The target was ThiS from Ignatzschineriaceae, a small sulfur-carrier protein of thiamine biosynthesis. Its site combined strands and a short helical stretch with neighboring loops rich in charged residues.

Target sequence: MEIVINGEKVAIARDIDNIAVLIDHLDLQNRRFFIVEKNREVVKKEDYATTAVVAGDQFEIVHFVGGG

The binder was an antibody Fv with this starting sequence: VH: QVQLVQSGAEVKKPGASVKVSCKAFGYTETIPTFHWVRQAPGQGLEWVGWINTVLGITNYAQKFQGRVTMTRDTSISTAYMELSRLRSDDTAVYYCARAFYRTRAFDIWGQGTMVTVSS VL: DIQMTQSPSSVSASVGDRVTIACRASESISSNLNWYQQRPGKAPQLLIYAASSLQSGVPSRFSGSGSGTDFTLTINSLQPEDFATYYCQQRKDDPWTFGGGTKLEIK

Backbone model:
């Protein structure tokens, strides 16, 4: 199925059906400093596993870089 | 079948830069992460770093910090690795590899790109 | 960085032999270990992921075991096509470091 992440089309397997699995698919689960918006709504980390991912969903994933 | 095809061999002088490309073919899913691994002649495998192609996030082995840059062009399914300030001990075959998220292993490798640095 | 130590660096064996290759991590990596085969002049190929899971299409004569810091790759009936160099790799933390390799030579 196809979703949009940060304005770019991303093709994912159909079994990636919630945000927790999506974060794992993107290799982001070991990062503590990012924010996920689904369809312009911020999703809290505690809600990742219960928030569905469906075809056509639009995500903004903003990560924070430590000082430097 | 999914394939990673890399750019051709390069011969460089010390102090120059090299940019190696890795293009993905035959896939049905976006490859979220490409890793780069090098192998000097007769030596073992050395991890250089990775790029997340979706977010453009990178992480490099400390040895390469400041000399390596990994980029991507998602419109042509291509990842790039550029290594600057080349020296003779950078002579190696450079591989790109897919890290498959279900196995967390490099199940698909490019054919390798030989980079020779000689004065 | 997590260091990976392989032994032996080379081994000579006959077709039909059982060969065991060891890999040790400098800290516990749980089961976060992969094994690769590299034939001369070729890119590496995945054999085993997650310490003991056999990659699709890999012959059942290959097996992996171990957890924590000590891991082994076993080839139970060595075939001529198994003449290659074998690498372990940890995938617990960046950098995903490799062992130094074990060159398997057939007598």
């Amino acid at each position: 199925m196809e979703i949009v992440i940060n304005g770019e089309k991303v093709a994912i397997a159909r079994d990636i059906d919630n945000i927790a699995v999506l974060i794992d698919h993107l290799d982001l689960q070991n990062r503590r400093f990012f924010i996920v918006e689904k369809n312009r709504e911020v999703v809290k980390k505690e809600d990742y596993a219960t928030t569905a991912v469906v075809a056509g969903d639009q995500f903004e994933i903003v990560h924070f870089v430590g000082g430097g | 079948q999914v394939q990673l095809v890399q750019s051709g061999a390069e011969v460089k002088k010390p102090g120059a830069s090299v940019k190696v490309s890795c293009k993905a073919f035959g896939y049905t899913e976006t490859i979220p992460t490409f890793h780069w691994v090098r192998q000097a002649p007769g030596q073992g495998l050395e991890w250089v770093g990775w790029i997340n192609t979706v977010l453009g996030i990178t992480n490099y082995a400390q040895k390469f910090q400041g000399r390596v840059t990994m980029t991507r062009d998602t419109s042509i399914s291509t990842a790039y690795m550029e290594l600057s300030r080349l020296r003779s001990d950078d002579t190696a075959v450079y591989y790109c590899a897919r890290a498959f998220y279900r196995t967390r292993a490099f199940d698909i490798w490019g054919q390798g790109t030989m980079v020779t640095v000689s004065s | 960085d997590i260091q990976m130590t392989q032994s032996p660096s080379s081994v000579s064996a006959s077709v039909g032999d059982r060969v065991t290759i060891a890999c040790r991590a400098s800290e516990s990596i749980s089961s976060n270990l992969n094994w690769y085969q590299q034939r001369p002049g070729k890119a590496p190929q995945l054999l085993i992921y997650a310490a003991s899971s056999l990659q699709s299409g890999v012959p059942s004569r290959f097996s992996g075991s171990g957890s924590g810091t000590d891991f082994t790759l076993t080839i139970n009936s060595l075939q001529p096509e198994d003449f290659a160099t074998y690498y372990c790799q940890q995938r617990k933390d960046d950098p995903w470091t490799f062992g130094g390799g074990t060159k398997l030579e057939i007598k």

Nothing was measured at the bench; all structures and effects on binding were computed. Binder residues are marked HC (heavy chain) or LC (light chain) and numbered sequentially along each chain, while unmarked residues belong to the target.

In the starting model, the first HC binding loop lay along Val10 to Ala13 and reached His25 to Asp27. The second covered a hydrophobic patch including Ile5, Leu26, Leu28 and Ile61, and the third met Asp15, Ile16 and His25. Each variant was made from the current lead, initially this design, and its substitutions were kept only if predicted binding improved.

The first variant combined HC T30M and HC V54M. HC Thr30 had touched Val10 and hydrogen-bonded to the Ala11 backbone, while HC Val54 had rested against Ile5, Val10 and Leu26. The takeaway from the prediction was that binding deteriorated. No reliable binding arrangement emerged; the longer methionines may have crowded the surface around Val10, but neither could be blamed alone.

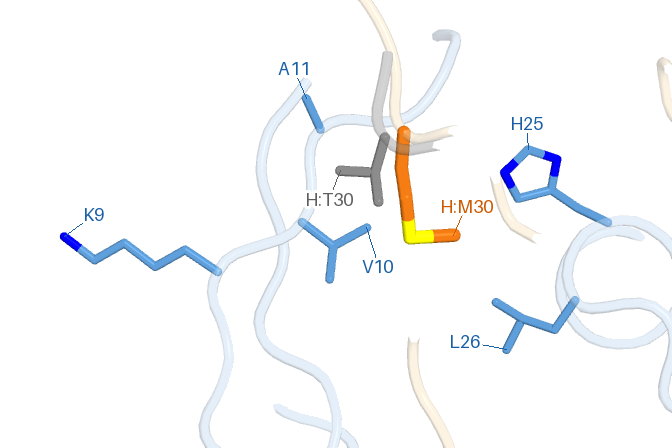
HC T30M is shown with the old side chain gray, the new one orange and target residues, including Val10, Ala11 and Leu26, blue. Here and below, any dashes link polar atoms that lie close in one sampled model; a bond that most other predictions lack is treated as absent in the text.

HC T58V and HC Y101F replaced a threonine that grazed Arg31 and a tyrosine lying against Ile16 and His25. Predicted binding was on par with that of the current lead. HC Phe101 kept both contacts and added Asp24, suggesting that the hydroxyl was dispensable in this setting.

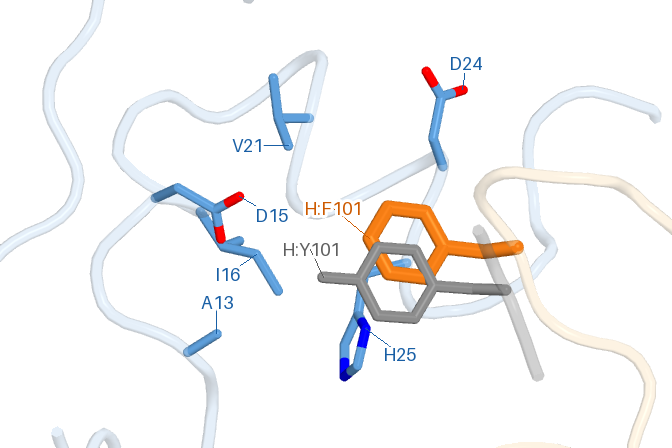
HC Y101F is shown near Ile16, Asp24 and His25.

HC T30I changed only the threonine beside Val10 and Ala11. Modeling suggested that the binder retained its affinity. Isoleucine preserved the backbone-to-backbone hydrogen bond with Ala11 and reached His25 and Leu26, perhaps offsetting the lost side-chain hydrogen bond.

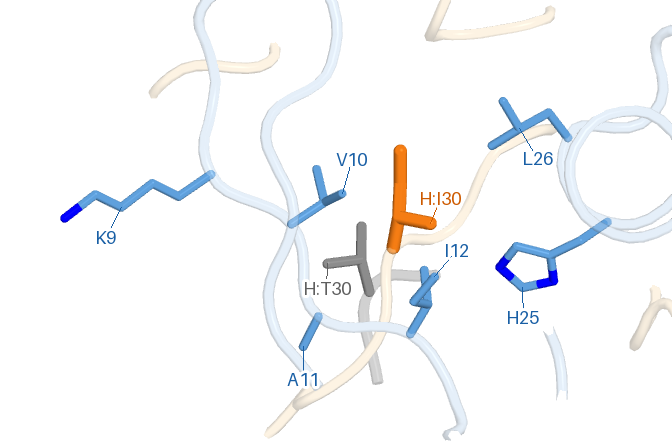
HC T30I is shown with Val10, Ala11, His25 and Leu26.

HC T28P and HC N52F altered a threonine that skimmed Ala11 and an asparagine hydrogen-bonded to the Leu26 backbone. This variant was predicted to be a far weaker binder. It could not be placed with confidence. Phenylalanine cannot supply that hydrogen bond, although proline might also have distorted its own loop.

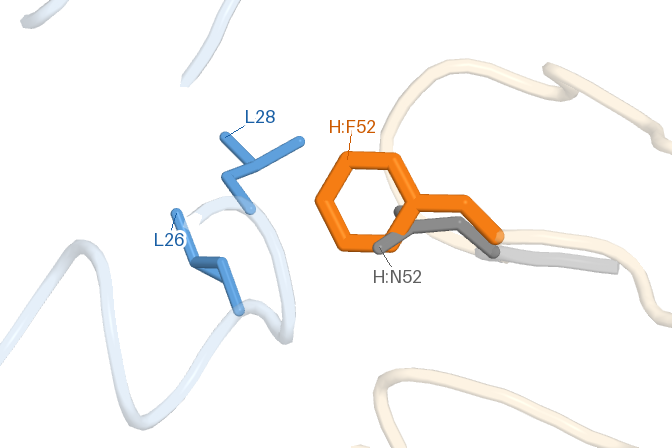
HC N52F is shown beside Leu26 and Leu28.

HC P32A and HC L55W replaced a proline against His25 and Leu26 and a leucine against Leu28 and Ile61. With both in place, the binder was expected to hold the target much more loosely. No dependable complex resulted, possibly because tryptophan overfilled the patch or alanine left the first loop too flexible.

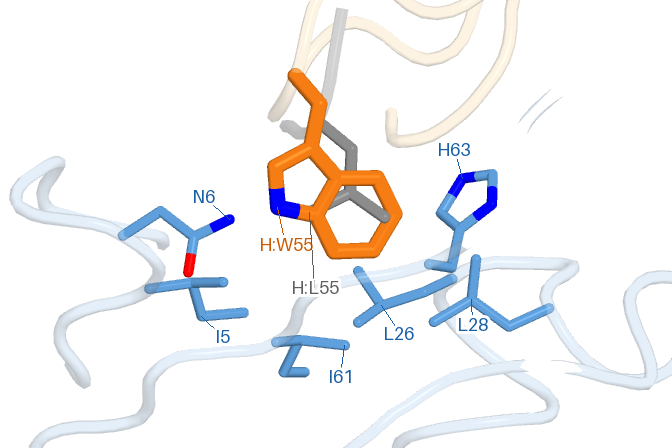
HC L55W is shown among Ile5, Leu28, Ile61 and His63.

HC E29Y was paired with LC D94E. HC Glu29 had lain against Ile12 and Ala13, whereas LC Asp94 had no lasting target contact. The pair appeared beneficial to predicted binding, and the variant became the current lead. HC Tyr29 covered Ala11 as well, and LC Glu94, longer by one methylene, formed a salt bridge with Arg31. Broader packing, better charge pairing or both could explain the gain. HC His35 and HC Trp50 also picked up contacts with Asp27.

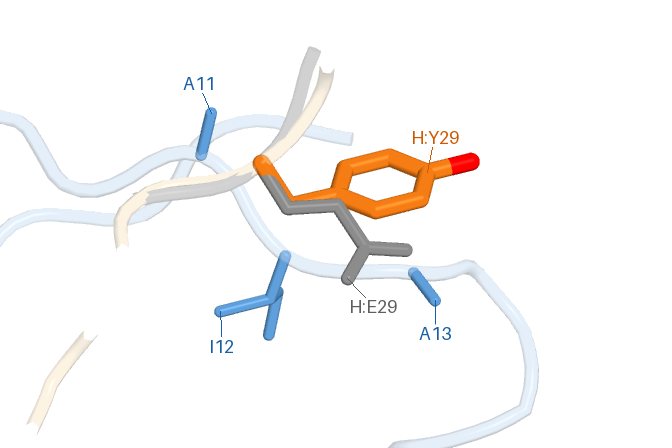
HC E29Y is shown along Ala11, Ile12 and Ala13.

HC A99L and LC R91H both bordered Asp27, which the alanine had brushed and the arginine had held in a salt bridge. Computed binding was worse than that of the current lead. HC Leu99 touched Asp27, but LC His91 made no stable contact, and HC Arg104 switched from Asp24 to Asp27. Histidine, shorter and mostly neutral, was probably a poor stand-in for arginine, though leucine may have contributed.

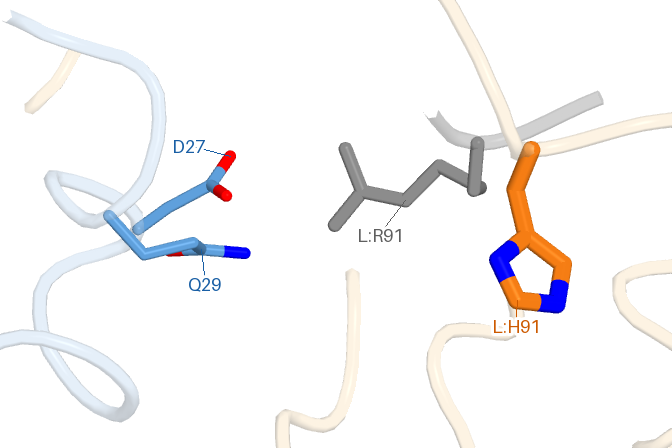
LC R91H is shown near Asp27 and Gln29.

HC Y29E reverted the tyrosine covering Ala11 to Ala13, while HC R104H replaced the salt-bridge partner of Asp24. Modeling indicated that the binder lost affinity. HC Glu29 no longer reached Ala11, and HC His104 hydrogen-bonded to Gln29 instead of pairing with Asp24. Either loss could have mattered.

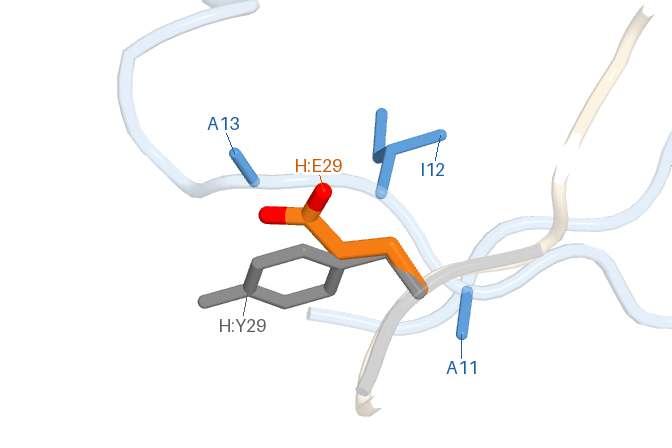
HC Y29E is shown beside Ala11, Ile12 and Ala13.

HC P32S and LC R91H changed the proline against His25 and Leu26 and the arginine paired with Asp27. The result was a much weaker binder in the model. HC Ser32 hydrogen-bonded to the His25 backbone and still touched Leu26, but Asp27 lost both LC Arg91 and its bond to HC His35. Both variants with LC His91 shared this disruption, making it a plausible cause; losing proline's rigidity may have added to it.

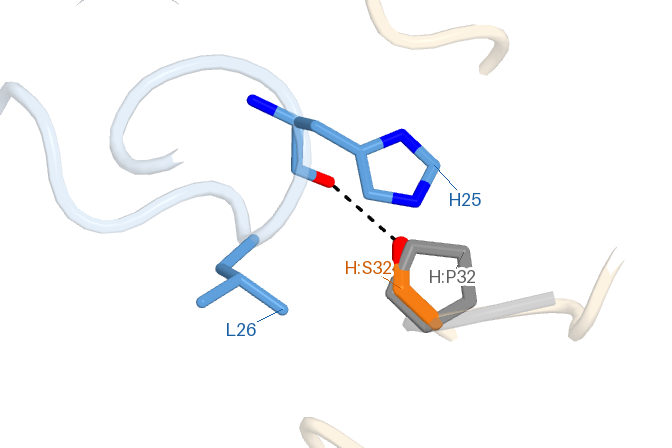
HC P32S is shown with His25 and Leu26.

HC T30Y put an aromatic ring where threonine had met Val10 and Ala11. With this substitution, the binder was predicted to bind more loosely. Tyrosine kept the backbone-to-backbone bond and reached Leu26, but the side-chain bond to Ala11 vanished, HC Pro32 left His25, and contacts around Asp27 rearranged. Since isoleucine had been tolerated, bulk seemed a likelier problem than the missing bond.

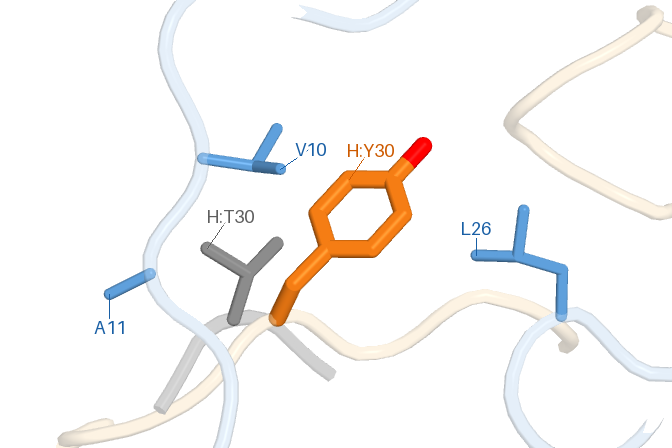
HC T30Y is shown near Val10, Ala11 and Leu26.

LC K92Y replaced a lysine whose backbone hydrogen-bonded to Asn30. The change appeared inconsequential for computed binding. Tyrosine only grazed Asn30, suggesting that this bond contributed little.

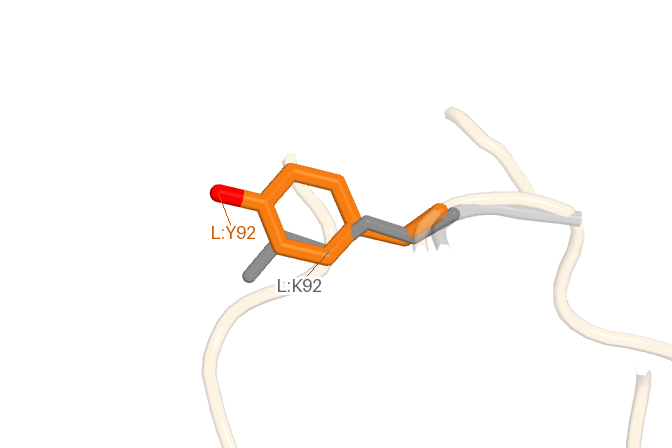
LC K92Y is shown with no target residue near enough to draw.

HC L55H and HC R104Y changed the leucine against Leu28 and Ile61 and the arginine paired with Asp24. Here the takeaway was that predicted binding deteriorated sharply. The complex was too uncertain to interpret, but a polar ring on a hydrophobic patch and a lost positive charge were both plausible penalties.

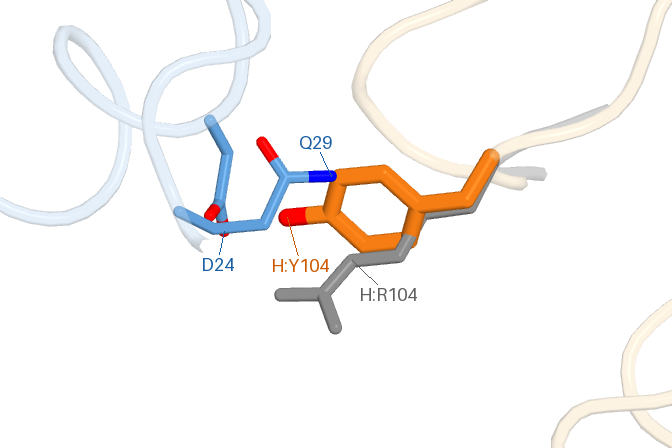
HC R104Y is shown near Asp24 and Gln29, with the variant laid onto the earlier design's pose.

HC Y29W enlarged the ring lying along Ala11, Ile12 and Ala13. Modeled binding was worse than that of the current lead. Tryptophan touched the same residues, so the contacts did not explain the decline.

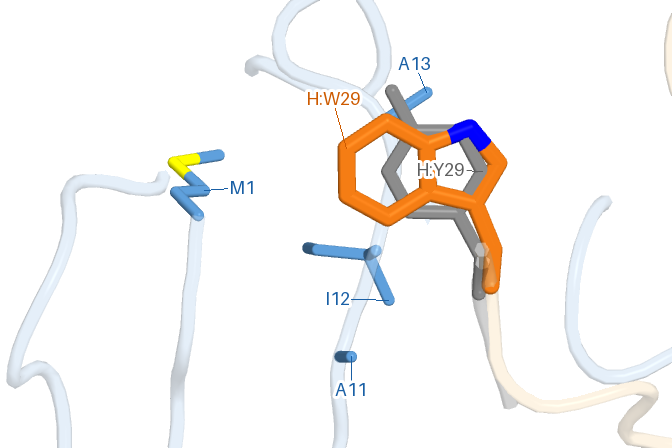
HC Y29W is shown with Met1, Ala11, Ile12 and Ala13.

HC L55Y and LC R91N replaced the leucine on Leu28 and Ile61 and the arginine bridging to Asp27. Modeling suggested a large loss of affinity, and it yielded no trustworthy arrangement. Asparagine lacks the charge for a salt bridge, and every ring tried in place of HC Leu55 had accompanied a steep decline, though always alongside another substitution.

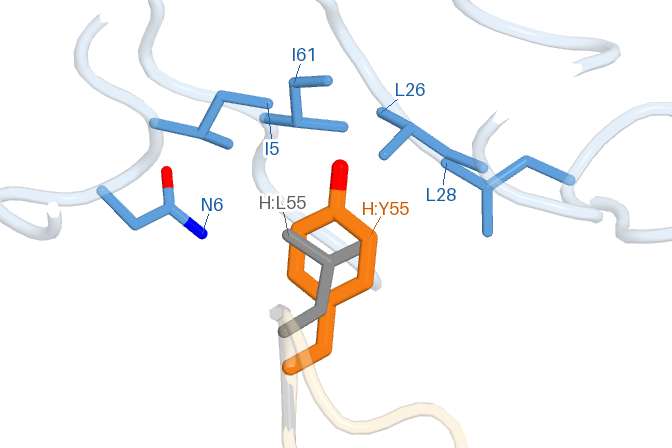
HC L55Y is shown among Ile5, Leu26, Leu28 and Ile61.

HC T33S removed a methyl group from a threonine resting against Asp27. This variant was a stronger predicted binder and became the current lead. Serine stayed against Asp27 and also hydrogen-bonded to it. Threonine had made such a bond in some earlier models, so the smaller side chain probably just let the hydroxyl orient more readily.

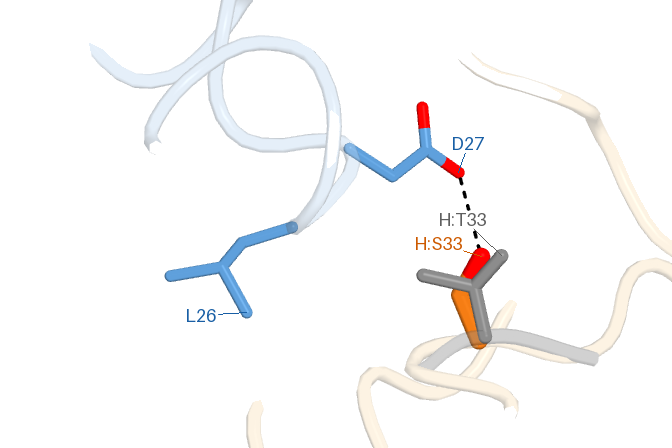
HC T33S is shown beside Leu26 and Asp27.

HC A99P and LC S53N changed an alanine that brushed Asp27 and a serine with no persistent target contact. With both substitutions, the binder was expected to bind more tightly, and the variant became the current lead. HC Pro99 settled against Asp27, while LC Asn53 remained unengaged. Proline may have improved packing or stiffened the third HC loop, but its effect was not isolated.

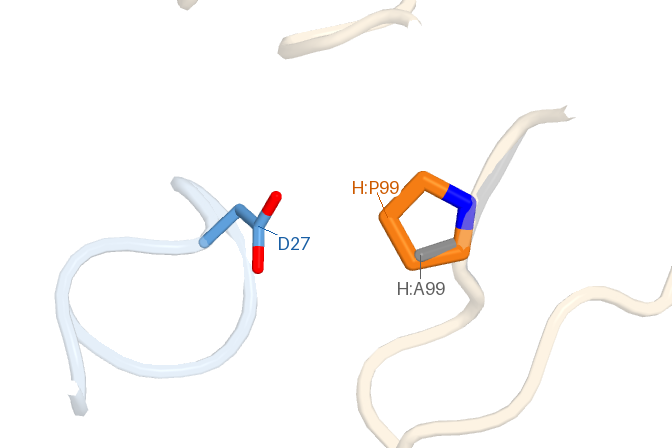
HC A99P is shown next to Asp27.

HC N52W and HC R102N replaced the asparagine bonded to the Leu26 backbone and the arginine paired with Asp15. The combination appeared highly detrimental to predicted binding. No credible placement was found. As with phenylalanine, a large ring may not have fitted where HC Asn52 sat, although losing the salt bridge could also have been costly.

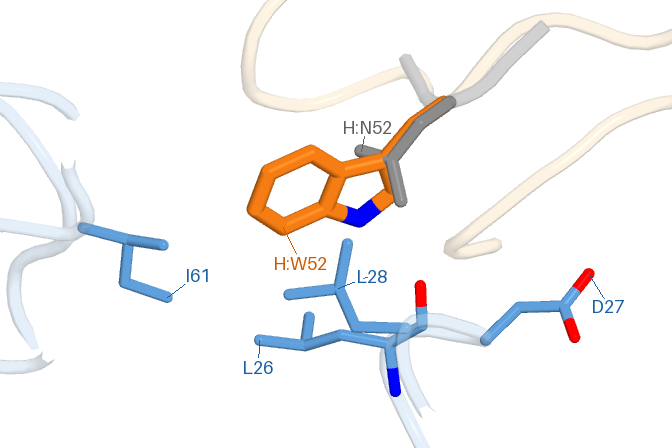
HC N52W is shown with Leu26, Asp27, Leu28 and Ile61.

HC Y29M exchanged the ring along Ala11 to Ala13 for a flexible side chain. The model's verdict was that binding deteriorated. Methionine reached the same residues, leaving the cause unclear; tyrosine may simply have matched the surface better.

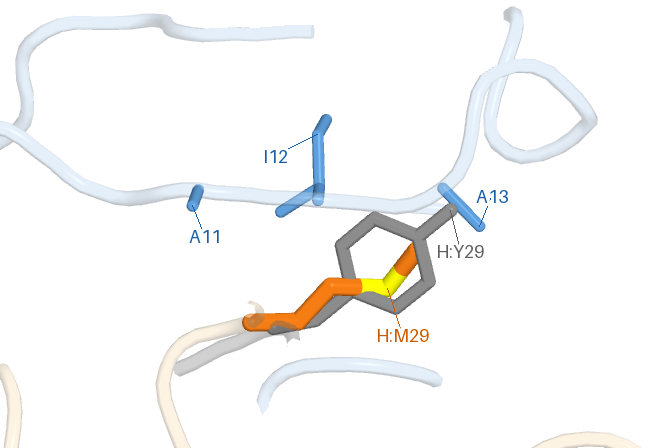
HC Y29M is shown along Ala11, Ile12 and Ala13.

The best design overall carried HC E29Y, HC T33S, HC A99P, LC S53N and LC D94E. Its predicted binding was far better than at the start, and its interface was modeled with moderate confidence.

Final sequence: VH: QVQLVQSGAEVKKPGASVKVSCKAFGYTYTIPSFHWVRQAPGQGLEWVGWINTVLGITNYAQKFQGRVTMTRDTSISTAYMELSRLRSDDTAVYYCARPFYRTRAFDIWGQGTMVTVSS VL: DIQMTQSPSSVSASVGDRVTIACRASESISSNLNWYQQRPGKAPQLLIYAASNLQSGVPSRFSGSGSGTDFTLTINSLQPEDFATYYCQQRKDEPWTFGGGTKLEIK

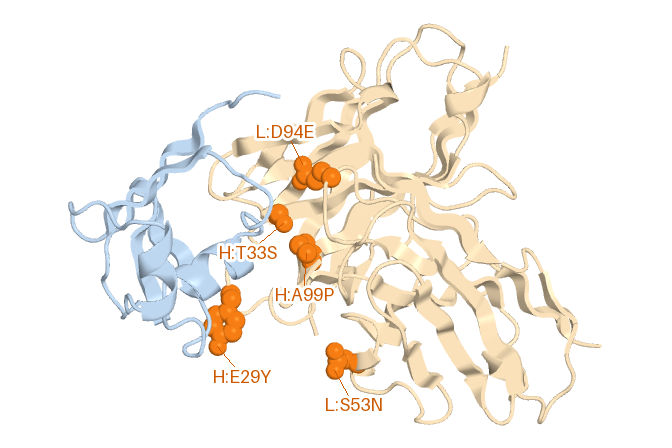
The final complex is shown with the target pale blue, the binder pale orange and side chains that differ from the start as orange spheres.

For this target, the predictions favored closely sized side chains on the hydrophobic surface and complementary charges around it. Along Val10 to Ala13, they preferred HC Tyr29 to tryptophan or methionine, and accepted threonine or isoleucine at HC position 30, where tyrosine fared worse. Asp27 was best surrounded by the small hydroxyl of HC Ser33, together with HC His35, HC Trp50, HC Pro99 and the positive LC Arg91.

Evidence from paired substitutions was less specific, but it favored keeping HC Pro32 against His25 and Leu26, the compact amide of HC Asn52 at the Leu26 backbone, and aliphatic HC Val54 and HC Leu55 on the hydrophobic patch. An aromatic ring at HC position 101 covered Ile16 and His25, while HC Arg102, HC Arg104 and LC Glu94 matched Asp15, Asp24 and Arg31, respectively. The predictions argued against rings at HC positions 52 and 55, and against removing the arginines that faced the target's aspartates.